Client: The target is a bacterial DUF3168 domain-containing protein: MVGYMTLADVKNALLGVLPGKVYHHFAATGAVAPYIVWAEDGQSGSLYGDGKMVKQVMEGTIDLFTKQEYDPLFSEIQHALNNAGIGFRLNSVQFEEDTQIFHHEWVWNIPMGV

My starting nanobody, numbered sequentially along the chain: QVQLVESGGGLVQTGDSLRLSCAASGRTFSLKVMGWFRQAPGKERELVAAIDWREGVTYYADFAKGRFTISRDNAKNMLYLRMSSLKPEDTAVYYCAAATFYGDPSLLGLYAYWGQGTQVTVSS

Predicted structure:
């Protein structure tokens, strides 16, 4: 039975993929790709059953920056989120011409207690 | 779709304080990060401070720590920079900037929206 999750669960899943290159809220100045930035966005989703709150959902984003277009980190992050039971969806994929950096963004969500 | 307008710049003396304001309008619900940048004559534009728009987590360039304070008022869509103990080397055009995703706050490419800038001049 899976219990409620915390922000540490999101951080740890990402650290398992790319140790030493995972940042909370802001990457270090001059961070060199590949690196990951994640953050909670403060929005809580509420799920109701029969007019009562059943579950709260914490939501946030994960931003992956890579030098390679088909970097295996993309799939590795998705596998790590799945294995940790973290809900997610791919939100956007962009290429930054000035820096030559590929940018993948997911929205993640985790169950929280009521 | 987001417009940013700075105000509050001007000519001040060494040691003075000054507060810059940035009014954001448009589709501001998508903003994740806002920041202040500055550009002195002959220098590259550089980060002063950034703030996580929703959570309020702050980041400061080394030269700004202890002297400058970034803050925001989400209800009014306002970003502020309070600058104290101003020095001639703080003379620059100060820009408000906004981003719709997280990353390295010092990278200009993070920010999709920019204001026109406001001049701050600090005399000896």
């Amino acid at each position: 039975m899976v219990g409620y999750m915390t922000l540490a669960d999101v951080k740890n899943a990402l650290l398992g993929v790319l140790p030493g290159k995972v940042y909370h809220h802001f990457a270090a100045t001059g961070a060199v790709a590949p690196y990951i930035v994640w953050a909670e966005d403060g929005q809580s989703g509420s799920l109701y059953g029969d007019g009562k709150m059943v579950k709260q959902v914490m939501e946030g984003t994960i931003d992956l920056f890579t030098k390679q277009e088909y970097d295996p980190l993309f799939s590795e992050i998705q596998h790590a989120l799945n294995n940790a039971g973290i809900g997610f969806r791919l939100n956007s994929v962009q290429f930054e011409e000035d820096t030559q950096i590929f940018h993948h963004e997911w929205v993640w969500n985790i169950p929280m207690g009521v | 779709q987001v417009q940013l307008v700075e105000s509050g710049g001007g000519l001040v003396q060494t040691g003075d304080s000054l507060r810059l304001s940035c009014a954001a309008s448009g589709r501001t619900f998508s903003l994740k990060v806002m920041g202040w940048f500055r550009q002195a004559p002959g220098k590259e534009r550089e980060l002063v401070a950034a703030i996580d728009w929703r959570e309020g987590v702050t980041y400061y360039a080394d030269f700004a720590k202890g002297r400058f304070t970034i803050s925001r008022d989400n209800a009014k869509n306002m970003l502020y920079l309070r600058m104290s103990s101003l020095k001639p080397e703080d003379t620059a055009v100060y820009y408000c900037a906004a981003a719709t995703f997280y990353g390295d706050p010092s990278l200009l490419g993070l920010y999709a929206y920019w204001g026109q800038g406001t001049q701050v001049t600090v005399s000896s």

Consultant: All structures and outcomes here are computed predictions, with no experimental check.

Client: What happens with K32D in the nanobody's CDR1 plus D52E in CDR2?

Consultant: The variant scores far below the starting design, our baseline. Originally, K32 forms a salt bridge with target D41, and D52 hydrogen-bonds to target H25. The variant has no reliable pose. Placing an acid opposite D41 could cause repulsion, but the two mutations' effects can't be separated.

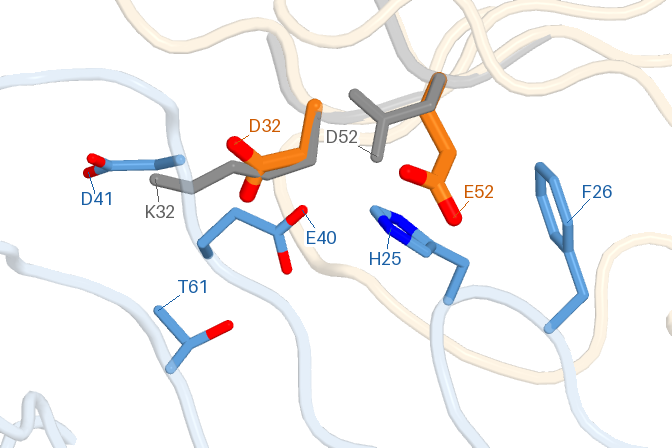
K32D and D52E overlaid on the earlier pose near target H25, E40 and D41, with old side chains gray, new ones orange and target residues blue. The close-ups each come from a single predicted structure, whose polar contacts are dashed; only those that persist from model to model count as bonds in the text.

Client: And D104S, in CDR3?

Consultant: That is expected to hurt. D104 rests against target T29 and hydrogen-bonds to the backbone of G30. With serine, the binding position becomes uncertain, perhaps because the shorter side chain can't reach that backbone.

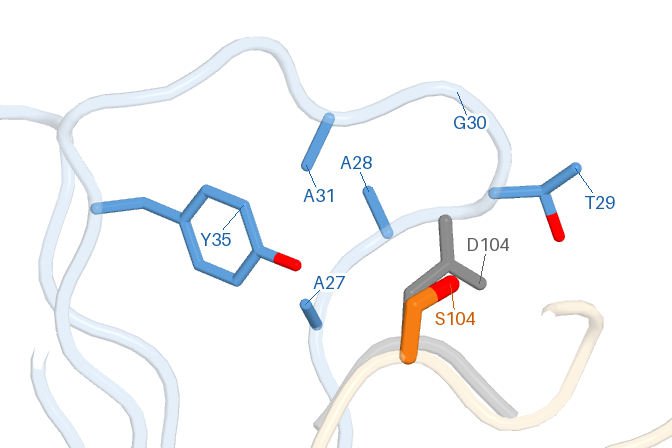
D104S beside target T29 and G30.

Client: How does E55M in CDR2 fare?

Consultant: Predicted affinity is much higher, so this becomes the baseline. E55 lies against target H25 and E40, putting two negative charges close together. Methionine keeps both contacts without the charge, which probably outweighs losing a hydrogen bond to the target's G42 backbone. Binder R54 also gains a salt bridge with target D41, and binder Y59 a hydrogen bond to the target's T29 backbone.

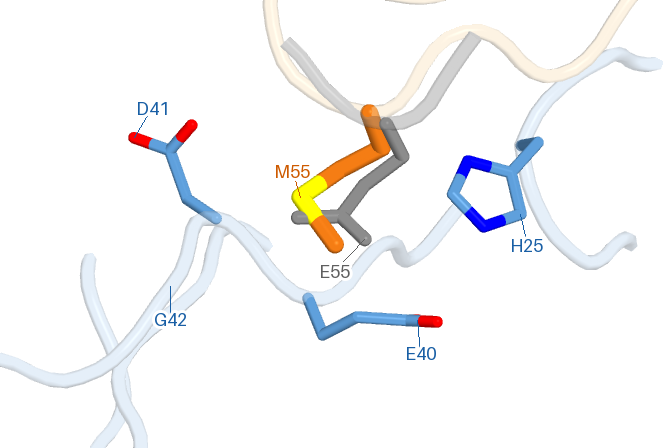
E55M with target H25, E40 and G42.

Client: What about S106T, in CDR3?

Consultant: It underperforms the E55M baseline in silico. Both serine and threonine touch target T29, but binder Y59 loses its bond to that residue's backbone. The extra methyl group may be awkward here.

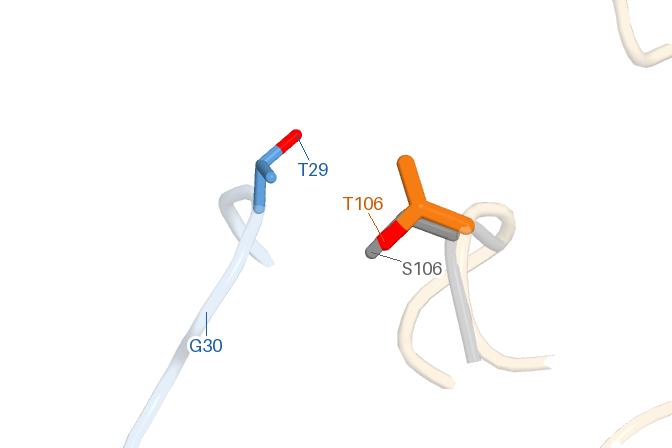
S106T near target T29 and G30.

Client: And S106R?

Consultant: A large predicted loss. Arginine keeps the contact with target T29 and adds a hydrogen bond to it. However, binder D104 loses its hold on target T29 and G30, and Y59's backbone bond goes too. The long side chain seems to disturb its neighbours.

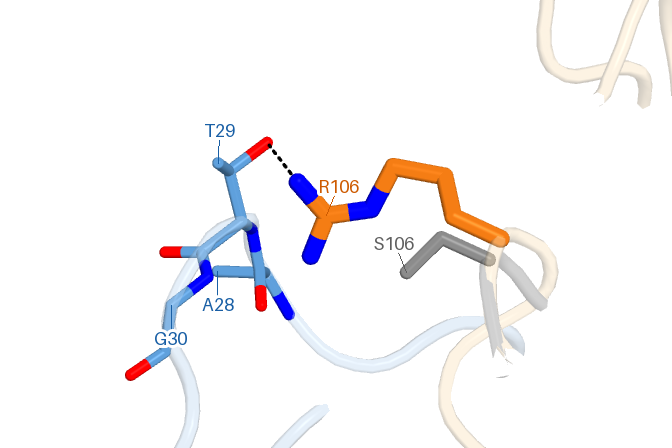
S106R alongside target A28, T29 and G30.

Client: What does D52Y do?

Consultant: It scores far below the baseline. Aspartate hydrogen-bonds to target H25, whereas tyrosine leaves the model unsure how the proteins meet. The ring may be too big for this spot.

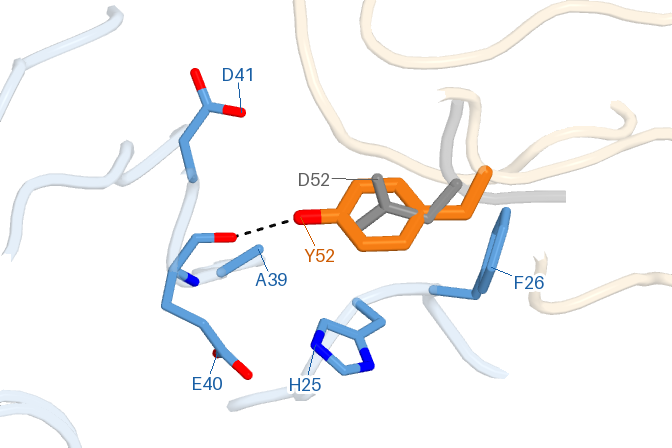
D52Y with target H25, F26 and A39.

Client: How about its CDR2 neighbour, with I51W?

Consultant: Predicted affinity is much lower. I51 only grazes target F26, and the variant has no dependable pose, so contacts explain little. This position usually faces a nanobody's core, where tryptophan could distort the loop.

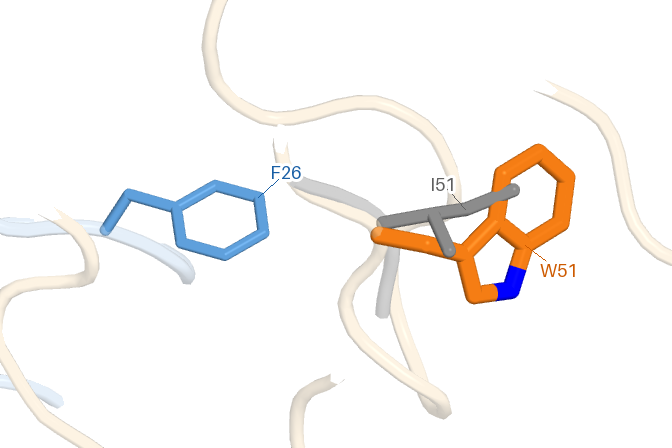
I51W superimposed on the earlier pose, near target F26.

Client: And G103Y in CDR3?

Consultant: Expect it to hurt badly. G103 makes a backbone-to-backbone hydrogen bond with target A27, and with tyrosine no clear binding mode emerges. Such a close approach may leave little room for a side chain.

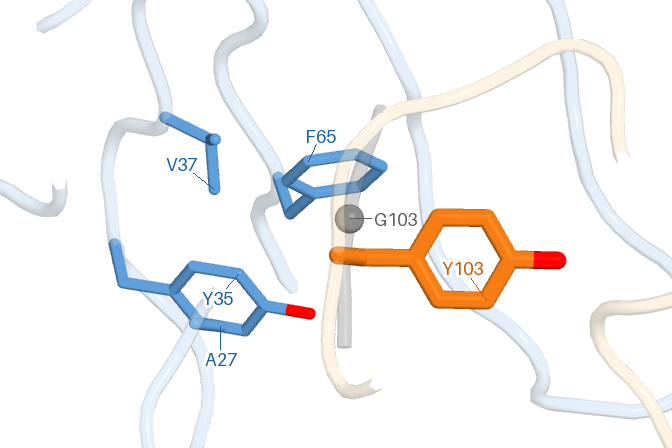
G103Y amid target A27, Y35, V37 and F65.

Client: What comes of M55K?

Consultant: It underperforms heavily in silico. Methionine's contacts with target H25 and E40 give way to an uncertain pose. Lysine might seem a natural partner for E40, but methionine scores above both charged residues, suggesting that this position prefers a neutral, hydrophobic chain.

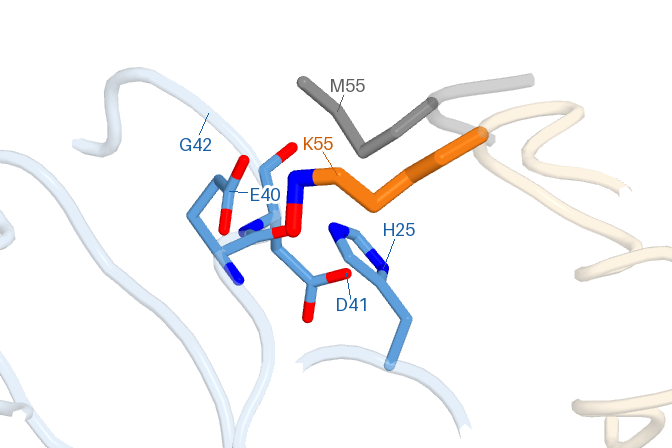
M55K near target H25, E40 and D41.

Client: What about A50I, at the start of CDR2?

Consultant: That brings a steep predicted loss. Isoleucine sits against target F26 just as alanine does, while binder Y59 loses its bond to the target's T29 backbone. Crowding is plausible, though the contacts don't account for so large a drop.

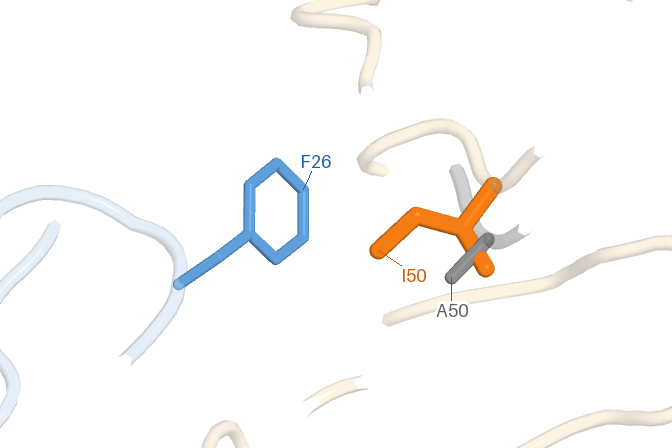
A50I beside target F26.

Client: And K32N alone?

Consultant: The variant scores well below the baseline, a large drop. Asparagine can't reproduce lysine's salt bridge with target D41, and the pose becomes unreliable. Together with the variant containing K32D, this suggests the positive charge matters.

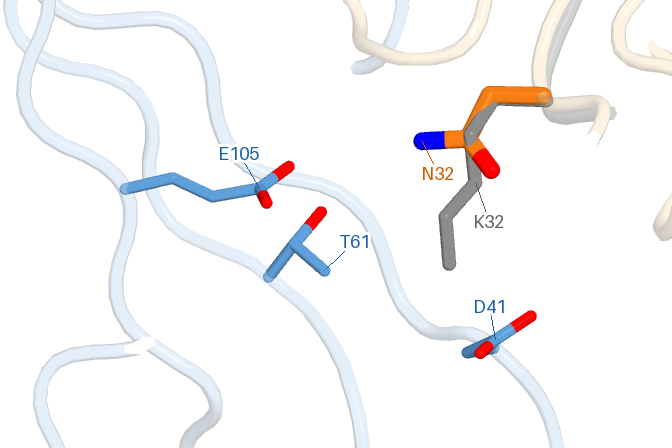
K32N with target D41, T61 and E105.

Client: How does V33A in CDR1 do?

Consultant: Predicted affinity is lower. Valine nestles against target F26, which alanine hardly reaches. Binder V57 also loses contact with F26, and Y59 its bond to the target's T29 backbone. Trimming this side chain probably loosens the packing around the ring.

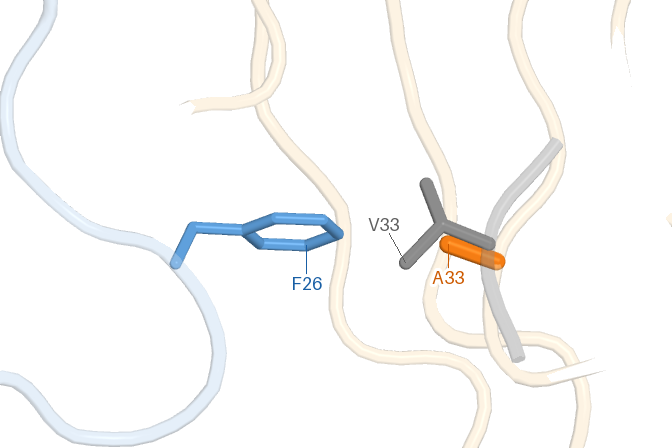
V33A next to target F26.

Client: And Y59L, just past CDR2?

Consultant: It scores about level with the baseline, so Y59 stays. Leucine preserves the contact with target F26 but gives up both hydrogen bonds to target T29, which binder S106 also stops touching. Those bonds appear dispensable, so losing one is unlikely to explain the earlier drops by itself.

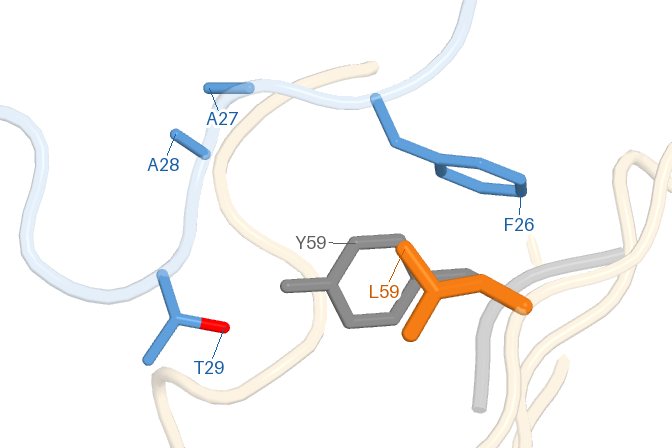
Y59L near target F26 and T29.

Client: What happens with D52L?

Consultant: It outperforms the baseline in silico and is carried forward with E55M. Leucine trades aspartate's hydrogen bond to target H25 for packing against both H25 and F26. A medium-sized hydrophobic chain seems to suit these rings, where tyrosine may be too bulky.

The surroundings shift too. Binder K32 gains a hydrogen bond to target T61, and binder Y102 touches and hydrogen-bonds to target D41. Meanwhile, binder V33 and A50 lose contact with F26, and R54 loses its salt bridge.

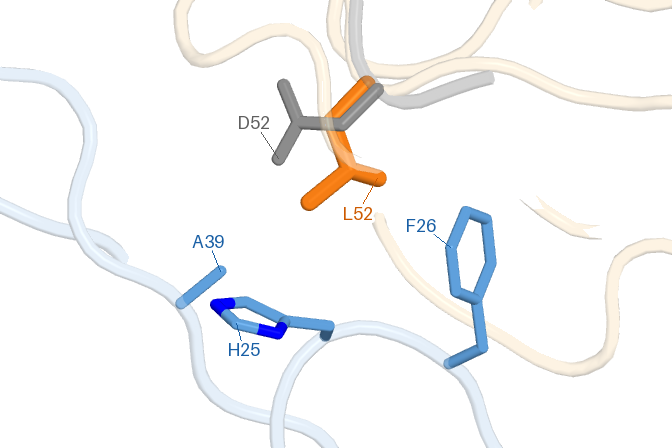
D52L with target H25, F26 and A39.

Client: What about L52F together with Y102A in CDR3?

Consultant: The pair is expected to hurt greatly. In the baseline, L52 lies against target H25 and F26, while Y102 covers target V37, A39, D41 and T61 and hydrogen-bonds to D41 and D63. The variant can't be placed with confidence. Phenylalanine may crowd its site, or alanine may leave a gap; either or both could be responsible.

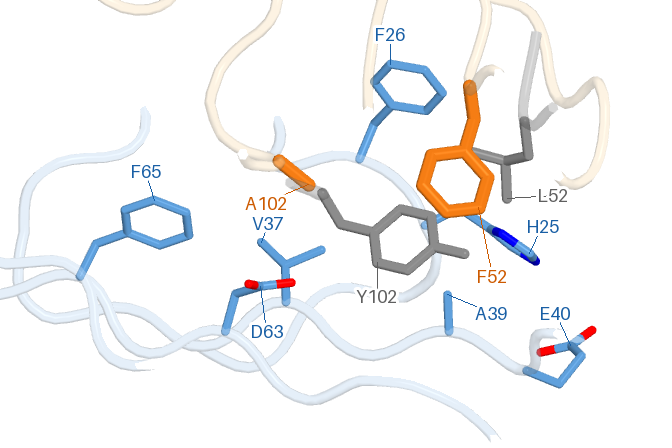
L52F and Y102A with target H25, F26, V37, A39 and D63.

Client: And G103I?

Consultant: Predicted affinity is far lower. The backbone bond to target A27 survives and binder A50 regains target F26, but binder V57 loses F26 and K32 loses its bond to target T61. As with tyrosine, added bulk may strain the fit, or the loop may need glycine's flexibility.

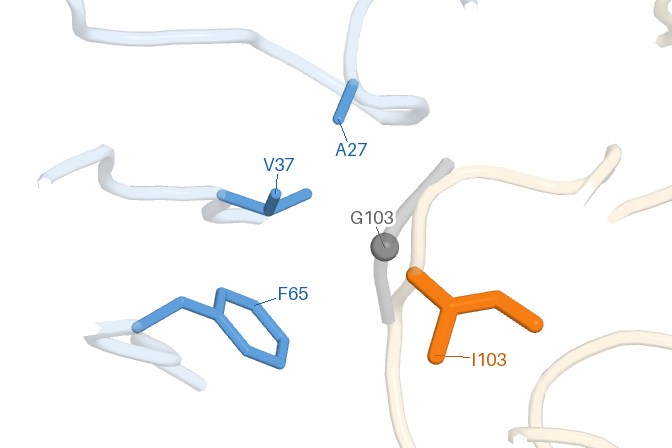
G103I near target A27, V37 and F65.

Client: How does S106G compare?

Consultant: There is essentially no predicted change, and serine stays. In this baseline it only brushes target T29, and glycine makes no lasting contact. Binder A50 regains target F26, while Y59 loses its hydrogen bond to T29. Given the threonine and arginine results, smallness seems to matter more here than contact.

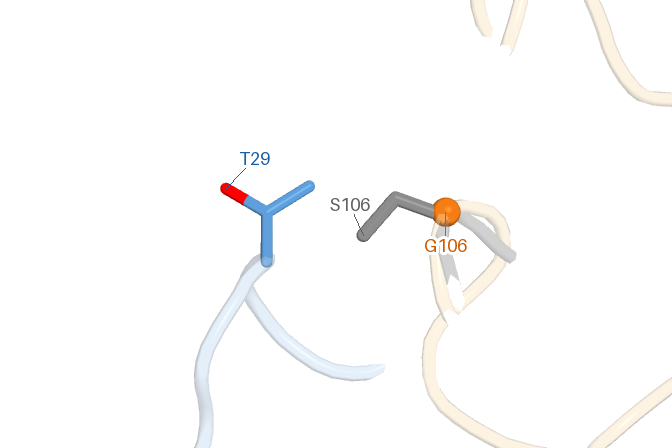
S106G beside target T29.

Client: What about F101Y with Y102H, both in CDR3?

Consultant: That is a predicted gain, and both are kept. F101 lies against target Q94, H103 and E105; tyrosine keeps H103, touches F65 and hydrogen-bonds to E96. Histidine at 102 retains contact with target V37 and A39 and hydrogen-bonds to T61, but gives up the bonds to D41 and D63. Binder K32 loses its own bond to T61. Rings with polar groups plausibly suit this mixed surface, though neither mutation can be credited alone.

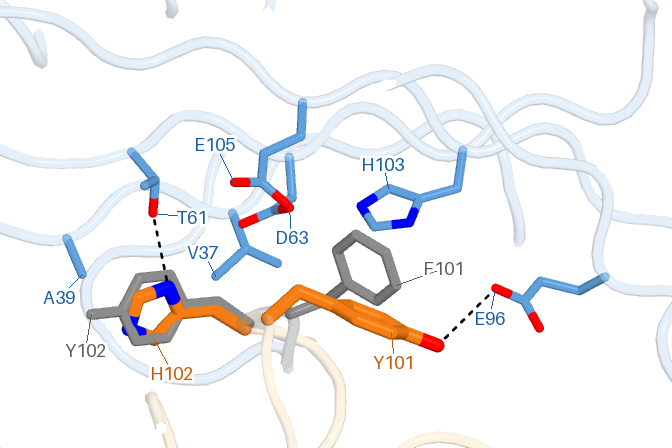
F101Y and Y102H with target V37, A39, T61, E96 and H103.

Client: Which design is best overall?

Consultant: The one carrying D52L, E55M, F101Y and Y102H. It scores far above the start, with a confidently modelled interface: QVQLVESGGGLVQTGDSLRLSCAASGRTFSLKVMGWFRQAPGKERELVAAILWRMGVTYYADFAKGRFTISRDNAKNMLYLRMSSLKPEDTAVYYCAAATYHGDPSLLGLYAYWGQGTQVTVSS

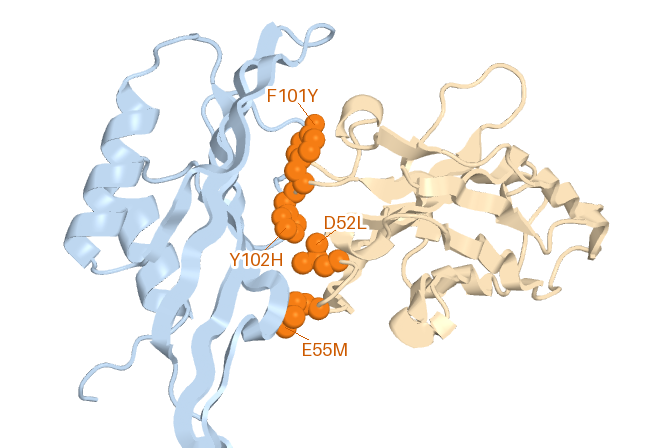
The whole final complex, with the target pale blue, the binder pale orange and side chains that differ from the start as orange spheres.

Client: So what does this target want from a binder?

Consultant: The predictions favor hydrophobic packing around the target's H25 and F26, supplied by binder L52, A50, V57, Y59 and P105. Size matters: leucine at 52, alanine at 50 and valine at 33 are preferred, while 59 accepts tyrosine or leucine.

At the target's acidic E40 and D41, they favor neutral methionine at binder 55, with K32 and R54 forming salt bridges to D41. In CDR3, they favor the Y101 and H102 pair against the target's strands, glycine at 103 beside target A27, and aspartate at 104 reaching target G30.

The changes to avoid, on these predictions, are a charge at binder 55, removal of the lysine at 32, aromatic rings at 51 or 52, and extra bulk at 50, 103 or 106.